# Shaping a nanobody against a plasmid stabilization protein

Our target was a plasmid stabilization protein from the Parcubacteria group.

Target sequence: MQVVRHRRFVKQAKKLPIALRLKARERVELLMRDARHPLLNDHPLHSPYDGCRSINITGDYRVVYRKITPDIIELRAIGTHPELYGD

Starting nanobody: EVQLVESGGGLVQPGGSLTLSCAASGSIYIFDIMAWYRQAPGKKRELVAGIVSDGSTDYMDSVKGRFTISRDNAKNSVYLQMNSLRAEDTAVYYCAADDFEPDNKMGLERYWGQGTLVTVSS

Modelled complex:
């Protein structure tokens, strides 16, 4: 399974403390190994993120992603729950 | 194959200093984040310091002002200058590196060194 990163995700991640960026990479790696792992709380999102899914990082932080193919995911956004509903 | 090799660990007295080095080989790309972790016996591994390819840094609270992380992107190397060492700094220190989108390939790669022991004791 492979990962691509949307331009928005990259910009948002650069604003975060390095510890959160590293934790996010750990959780994306876990998603690629075992999407049903309880720590992820992997679930679909509703409008305006139809077709996207969410995983938990730590605290209120989330990664929003979508499946491009069975073997490729796209990281769309990262931030706290309130931040992800704002552009 | 990417390999990370740590060096510079050893035995030092409280208040002393050490410089840890970590050299990466086998990669033609600059790593996005390089970091030092440590693990003391019976404790969880913890992030000590991290540095991004653009030079920005972050430190755990207990080492701020005492430790300095730096990197040399041309050598794919990361360093940790440890000053004013304390007994609680005793741990095995691990270097870690993340590949940033190597060669336009899709992926998320992280590499670990084998660790170098730092012992702070009288």
């Amino acid at each position: 399974m492979q990962v691509v990163r949307h331009r928005r995700f990259v910009k948002q991640a650069k604003k975060l403390p390095i510890a959160l960026r590293l934790k996010a990479r750990e959780r994306v790696e876990l998603l690629m190994r075992d999407a049903r792992h309880p720590l992820l709380n992997d679930h679909p999102l509703h409008s305006p993120y139809d077709g996207c899914r969410s995983i938990n990082i730590t605290g209120d932080y989330r990664v929003v992603y979508r499946k491009i193919t069975p073997d490729i995911i796209e990281l769309r956004a990262i931030g706290t729950h309130p931040e992800l509903y704002g552009d | 194959e990417v390999q990370l090799v740590e060096s510079g660990g050893g035995l030092v007295q409280p208040g002393g200093s050490l410089t840890l080095s970590c050299a990466a080989s086998g990669s033609i790309y600059i790593f996005d984040i390089m970091a030092w972790y440590r693990q003391a016996p019976g404790k969880k591994r913890e992030l000590v310091a991290g540095i991004v390819s653009d030079g920005s840094t972050d430190y755990m609270d207990s080492v701020k002002g005492r430790f300095t992380i730096s990197r040399d992107n041309a050598k794919n190397s990361v360093y940790l200058q440890m000053n004013s060492l304390r007994a609680e700094d005793t741990a095995v220190y691990y270097c870690a590196a993340d590949d940033f989108e190597p060669d336009n390939k899709m992926g998320l790669e992280r590499y670990w060194g084998q660790g170098t022991l730092v012992t702070v004791s009288s």

All structures and binding effects here were predicted by computer, not measured in a laboratory.

## 1. I33→V, D58→N, L108→R

Let's begin with three nanobody mutations, numbering sequentially along each chain. I33 lay against the target's I18, R21 and L22, while D58 touched target I18 and L108 met target V28.

Computed binding fell sharply, and no reliable complex emerged. Putting a charge against nonpolar V28 may have hurt, but the three effects could not be separated.

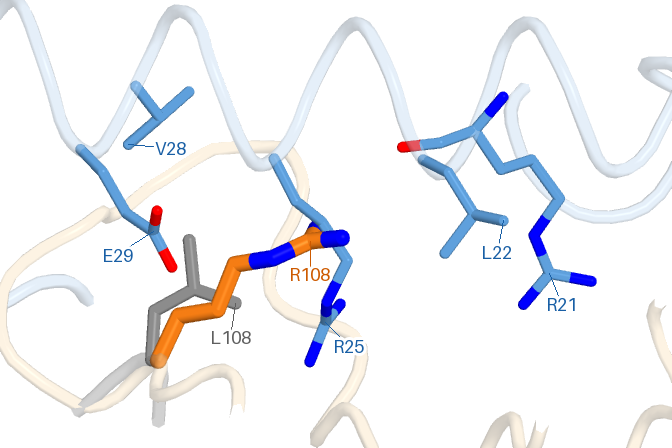
L108→R overlaid on the earlier pose near target R25, V28 and E29, with the old side chain gray, the new one orange and target residues blue. Each close-up shows one of several predicted models, with close polar atoms joined by dashes; a bond that most other predictions lack is treated as absent in the text.

## 2. E101→I

Back in the starting nanobody, E101 in the CDR3 loop formed a salt bridge with target R5.

With isoleucine, computed binding went up, making this the best design so far. I101 nestled against target V10, A13, K14 and R21. The binder's F100 reached target F9, and the backbones of D99 and F100 hydrogen-bonded to R5. The loop had apparently found a better seat.

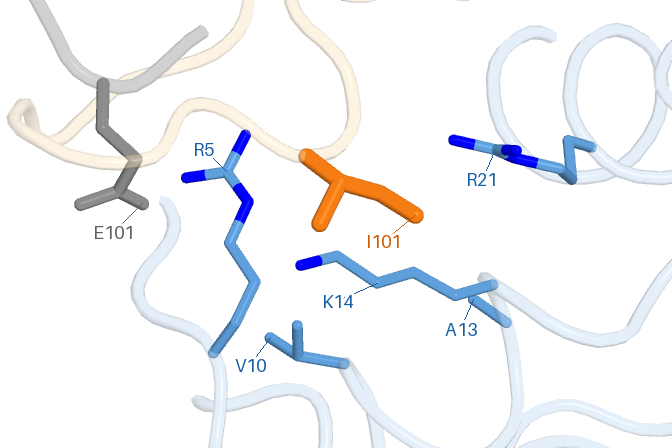
E101→I, with the old binder overlaid on the new pose, near target R5, A13, K14 and R21.

## 3. V52→A

Over in CDR2, V52 rested on target I18.

Trimming it to alanine raised computed binding, and the mutation stayed. A52 still touched I18, while the binder's D58 gained a hydrogen bond to the backbone of target A19. Less bulk probably let the surfaces settle together.

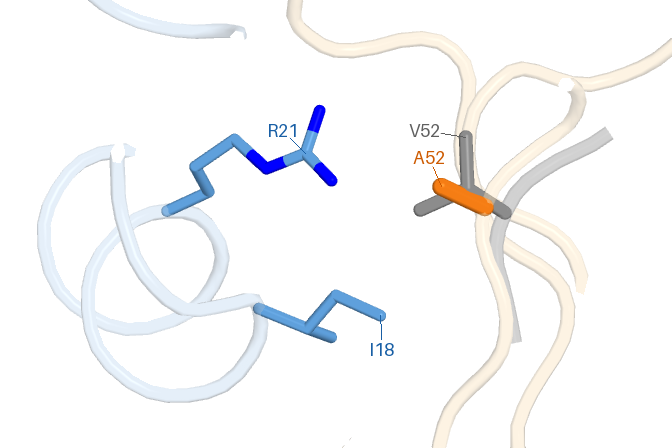
V52→A beside target I18 and R21.

## 4. P102→N, D103→P, M106→R

In CDR3, P102 grazed target R5, D103 grazed target V10, and M106 leaned on target Q2 and V4.

Computed binding rose, so all three mutations were carried forward. N102's backbone hydrogen-bonded to R5, while P103 made only glancing contacts. R106 hydrogen-bonded to Q2 and took over from neighboring G107 in pairing with the backbone of target V3. The added polar contacts plausibly helped, though no single mutation could claim the credit.

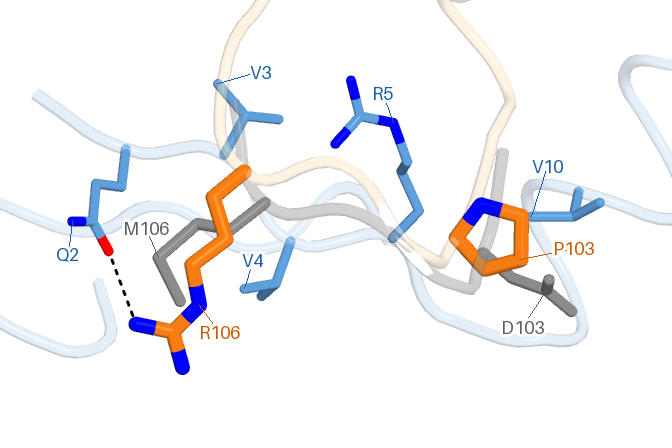
M106→R and D103→P near target Q2, V3, R5 and V10.

## 5. S56→R

S56 in CDR2 only brushed the target's I18 and R21.

Arginine left computed binding about level and was not kept. It hydrogen-bonded to the backbone of target K14 but also brought its positive charge near R21, so the effects may have canceled.

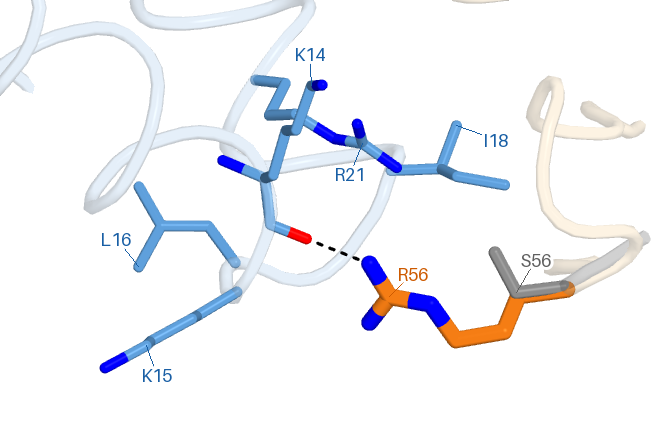
S56→R near target K14, I18 and R21.

## 6. G50→K, D98→W, L108→Q

G50 in CDR2 skimmed target I18. In CDR3, D98 touched target L22 and formed a salt bridge with R25, while L108 sat among target V3, V28, E29 and M32.

Computed binding plunged, leaving no trustworthy pose to inspect. Crowding, a lost charge pair or a polar group on a largely greasy patch could each have contributed.

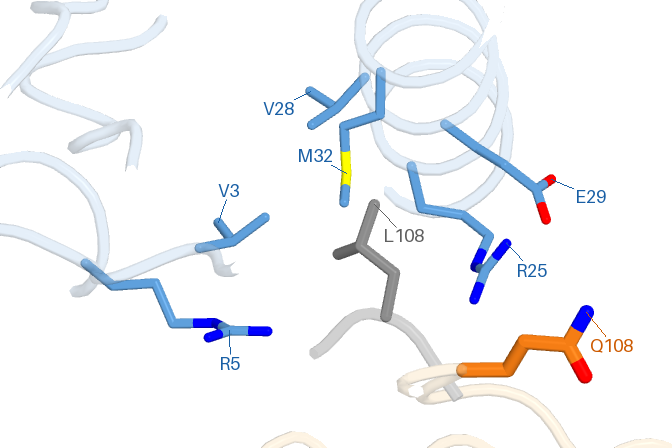
L108→Q overlaid on the earlier pose near target V3, V28, E29 and M32.

## 7. F100→Q

Now consider F100 in CDR3, whose ring sat in a pocket formed by target F9, A24, R25, V28 and L75.

Glutamine sent computed binding down. It hydrogen-bonded to the backbone of target R21 but packed only against R25, and the binder's N102 and R106 lost backbone hydrogen bonds. A polar contact seemed a poor trade for filling a hydrophobic pocket.

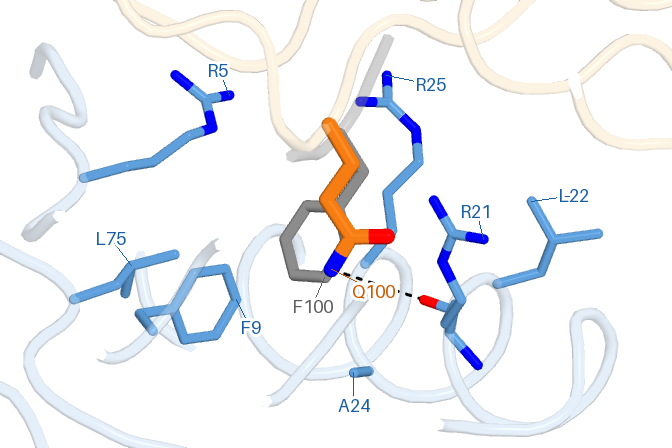
F100→Q among target F9, R21, R25 and L75.

## 8. R106→P

The binder's R106 engaged target Q2 and paired with the backbone of V3.

Computed binding dropped with proline, which hardly reached the target. Proline cannot donate a backbone hydrogen bond, but the binder's G107 took up the V3 pairing. Poorer packing was perhaps the larger cost, since binder L108 also left target M32.

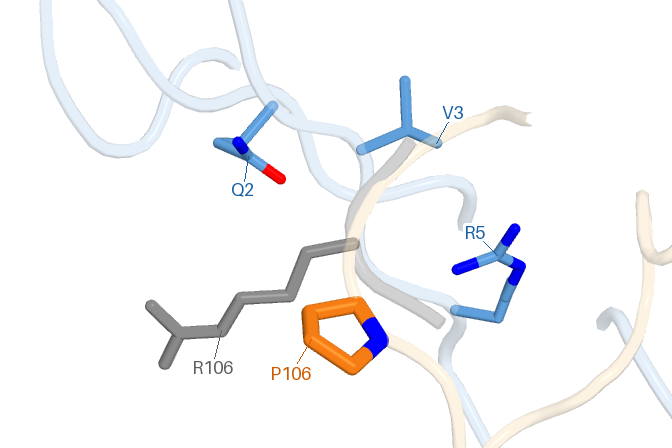
R106→P near target Q2, V3 and R5.

## 9. D99→Y, I101→E, K105→V

Within CDR3, D99 brushed target R5, I101 rested on target F9 and K14, and K105's backbone hydrogen-bonded to R5.

Together, these mutations lifted computed binding and gave us a new best design so far. Both Y99 and V105 held R5 through their backbones. The restored E101 now lay against target A13 and K14 and formed a salt bridge with R21, replacing the one from binder D32. Binder D58 lost its bond to target A19, and D98 left target L22. Glutamate may have suited the reseated loop, although its contribution was not isolated.

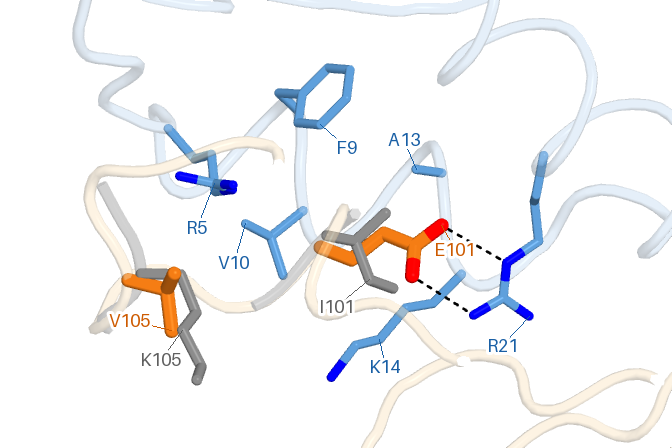
I101→E and K105→V near target R5, A13, K14 and R21.

## 10. E109→D

E109, late in CDR3, made only passing contact with target R25.

Computed binding hardly moved, and glutamate stayed. Aspartate was just as peripheral and carried the same charge, which probably explained the indifference.

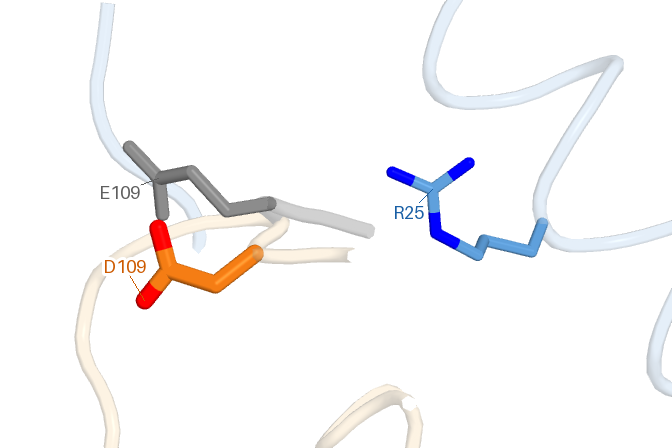
E109→D beside target R25.

## 11. F100→W

This design placed a larger ring where the binder's F100 met target F9, A24, R25, V28 and L75.

The result was lower computed binding. Tryptophan kept those partners and added a hydrogen bond to target R21's backbone, but binder N102 lost its bond to target R5. The extra bulk may have strained the loop's fit.

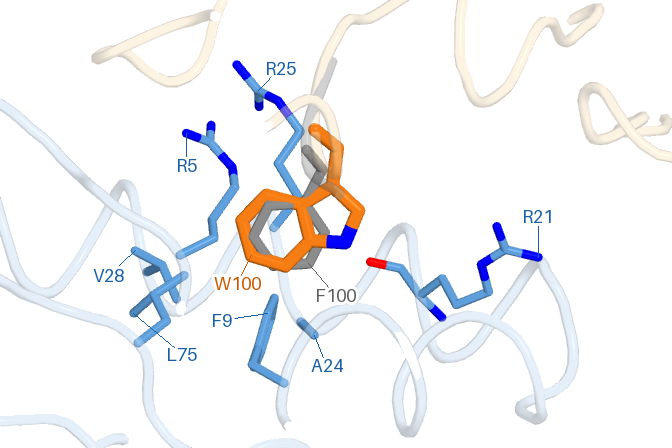
F100→W among target F9, R21, A24, V28 and L75.

## 12. G107→Y

G107 in CDR3 hydrogen-bonded to target R5 through its backbone.

Computed binding held roughly steady, so glycine remained. Tyrosine leaned on target Q2, perhaps offsetting the loss of both the R5 bond and binder L108's backbone bond to target R25.

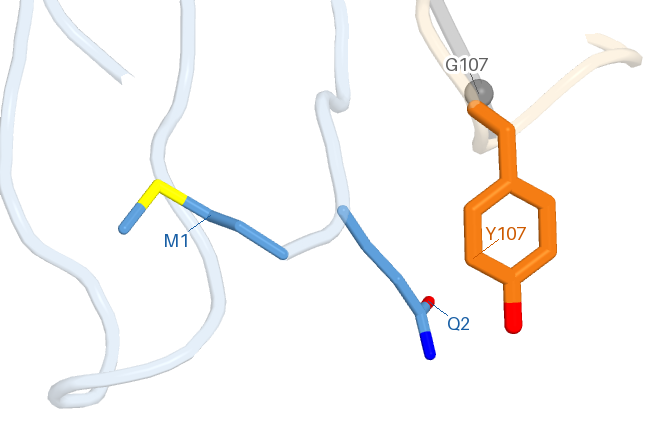
G107→Y near target M1 and Q2.

## 13. E101→S

Recall that the binder's E101 touched target A13 and K14 and paired with R21.

Serine drove computed binding steeply down. It retained only the K14 contact, and regained contacts elsewhere, including binder D32's salt bridge to R21, did not compensate. Since isoleucine had also served here, serine probably lacked reach, and charge alone seemed an incomplete explanation.

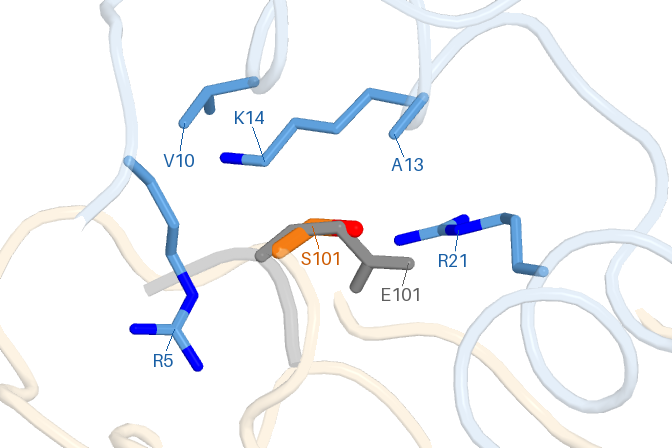
E101→S near target A13, K14 and R21.

## 14. R106→V

In the best design so far, R106 lay against target Q2 and V4, with hydrogen bonds to Q2 and the V3 backbone.

Valine made little difference to computed binding and was not adopted. It lost those bonds but kept the packing, while binder G107 paired with V3. Set beside proline, this suggested that packing mattered more than arginine's charge.

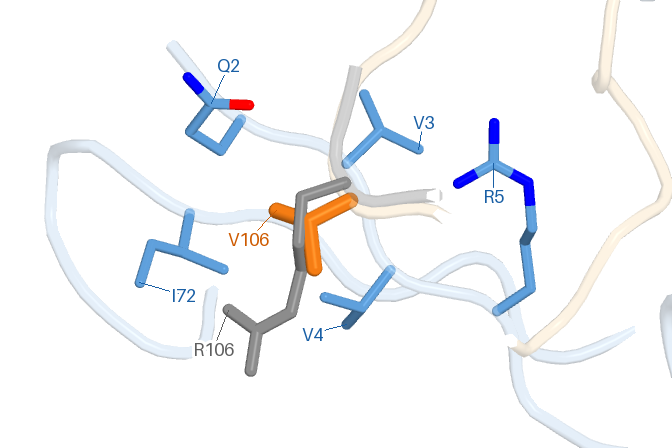
R106→V beside target Q2, V3 and V4.

## 15. F100→N

Here a small amide replaced the binder's F100 in the pocket around target F9, V28 and L75.

Computed binding went far down. Asparagine kept the backbone bond to target R5 but packed only on R25, and binder N102 and R106 lost backbone bonds. Being shorter than glutamine, it presumably left the pocket emptier still.

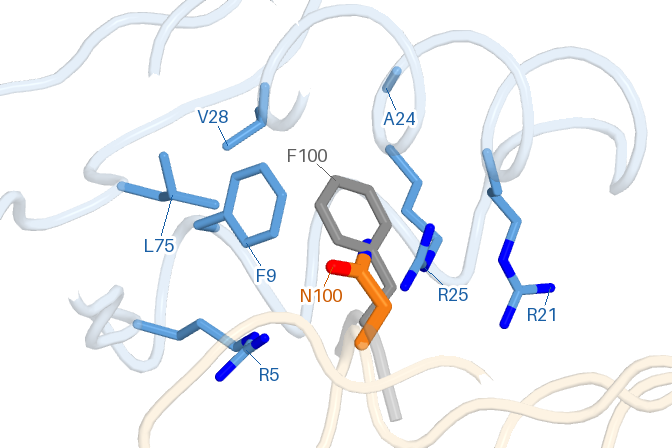
F100→N among target F9, R25, V28 and L75.

## 16. G50→L, S56→D, G107→I

The binder's G50 and S56 both grazed target I18, while G107's backbone held target R5.

This combination lowered computed binding. L50 and D56 gained packing on I18, L50 also met target L22, and I107 reached target Q2. However, binder D58 left I18, and positions 107 and 108 lost backbone hydrogen bonds. The added bulk may have displaced useful contacts, with no one mutation clearly responsible.

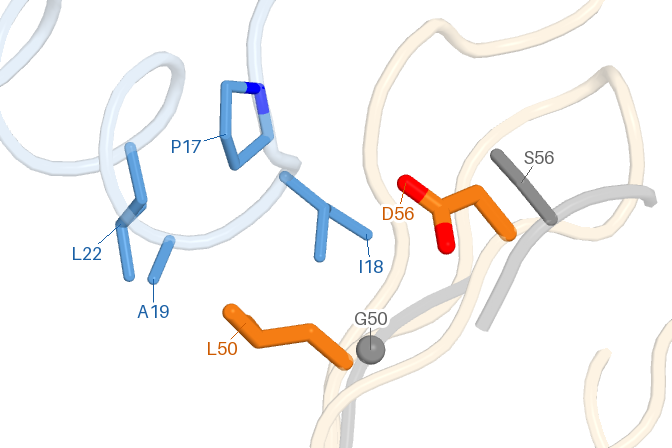
G50→L and S56→D near target I18, A19 and L22.

## 17. I51→L

I51 in CDR2 scarcely touched target I18.

Computed binding declined with leucine. The new residue was equally marginal, and binder D98 even gained packing on target L22 and a salt bridge to R25, so the contacts did not explain the decline.

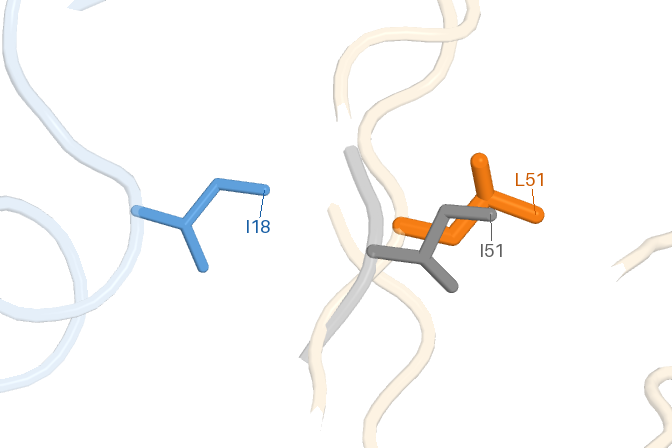
I51→L beside target I18.

## What the predictions favored

The best overall was design 9, with computed binding far above the start and a confidently predicted interface. It carried V52→A, D99→Y, P102→N, D103→P, K105→V and M106→R, with position 101 back at glutamate.

Final nanobody: EVQLVESGGGLVQPGGSLTLSCAASGSIYIFDIMAWYRQAPGKKRELVAGIASDGSTDYMDSVKGRFTISRDNAKNSVYLQMNSLRAEDTAVYYCAADYFENPNVRGLERYWGQGTLVTVSS

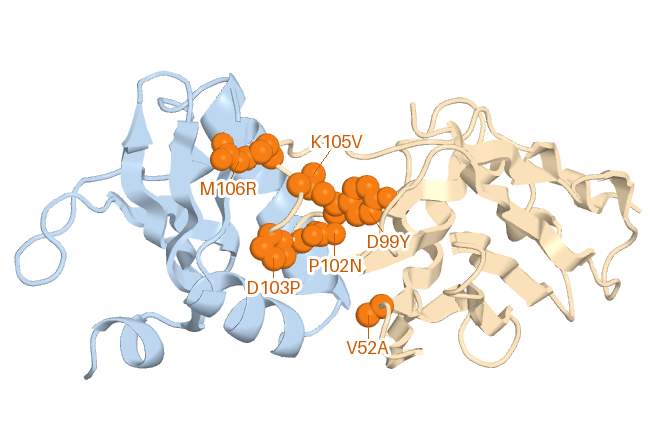
The final complex, with the target pale blue, the binder pale orange and side chains that differ from the start as orange spheres.

So what did this target want? Above all, the predictions favored phenylalanine at binder position 100, filling the pocket around target F9, V28 and L75. Next door, they favored a side chain long enough to reach the target's A13, K14 and R21, as E101 did. CDR3 backbone groups held target R5, while arginine or valine at 106 covered target Q2 and V4.

Nonpolar contacts completed the modelled interface: binder L108 on target V28 and M32, and binder I33, L47 and a small A52 over the target's I18 and L22 patch. Positions 56, 107 and 109 tolerated the single mutations tried without benefiting.

The choices to avoid, by these predictions, were polar or oversized residues at 100, serine at 101, proline at 106 and leucine at 51. Both designs with a charged or polar residue at 108 also fared badly, as did both that enlarged G50, though always alongside other mutations.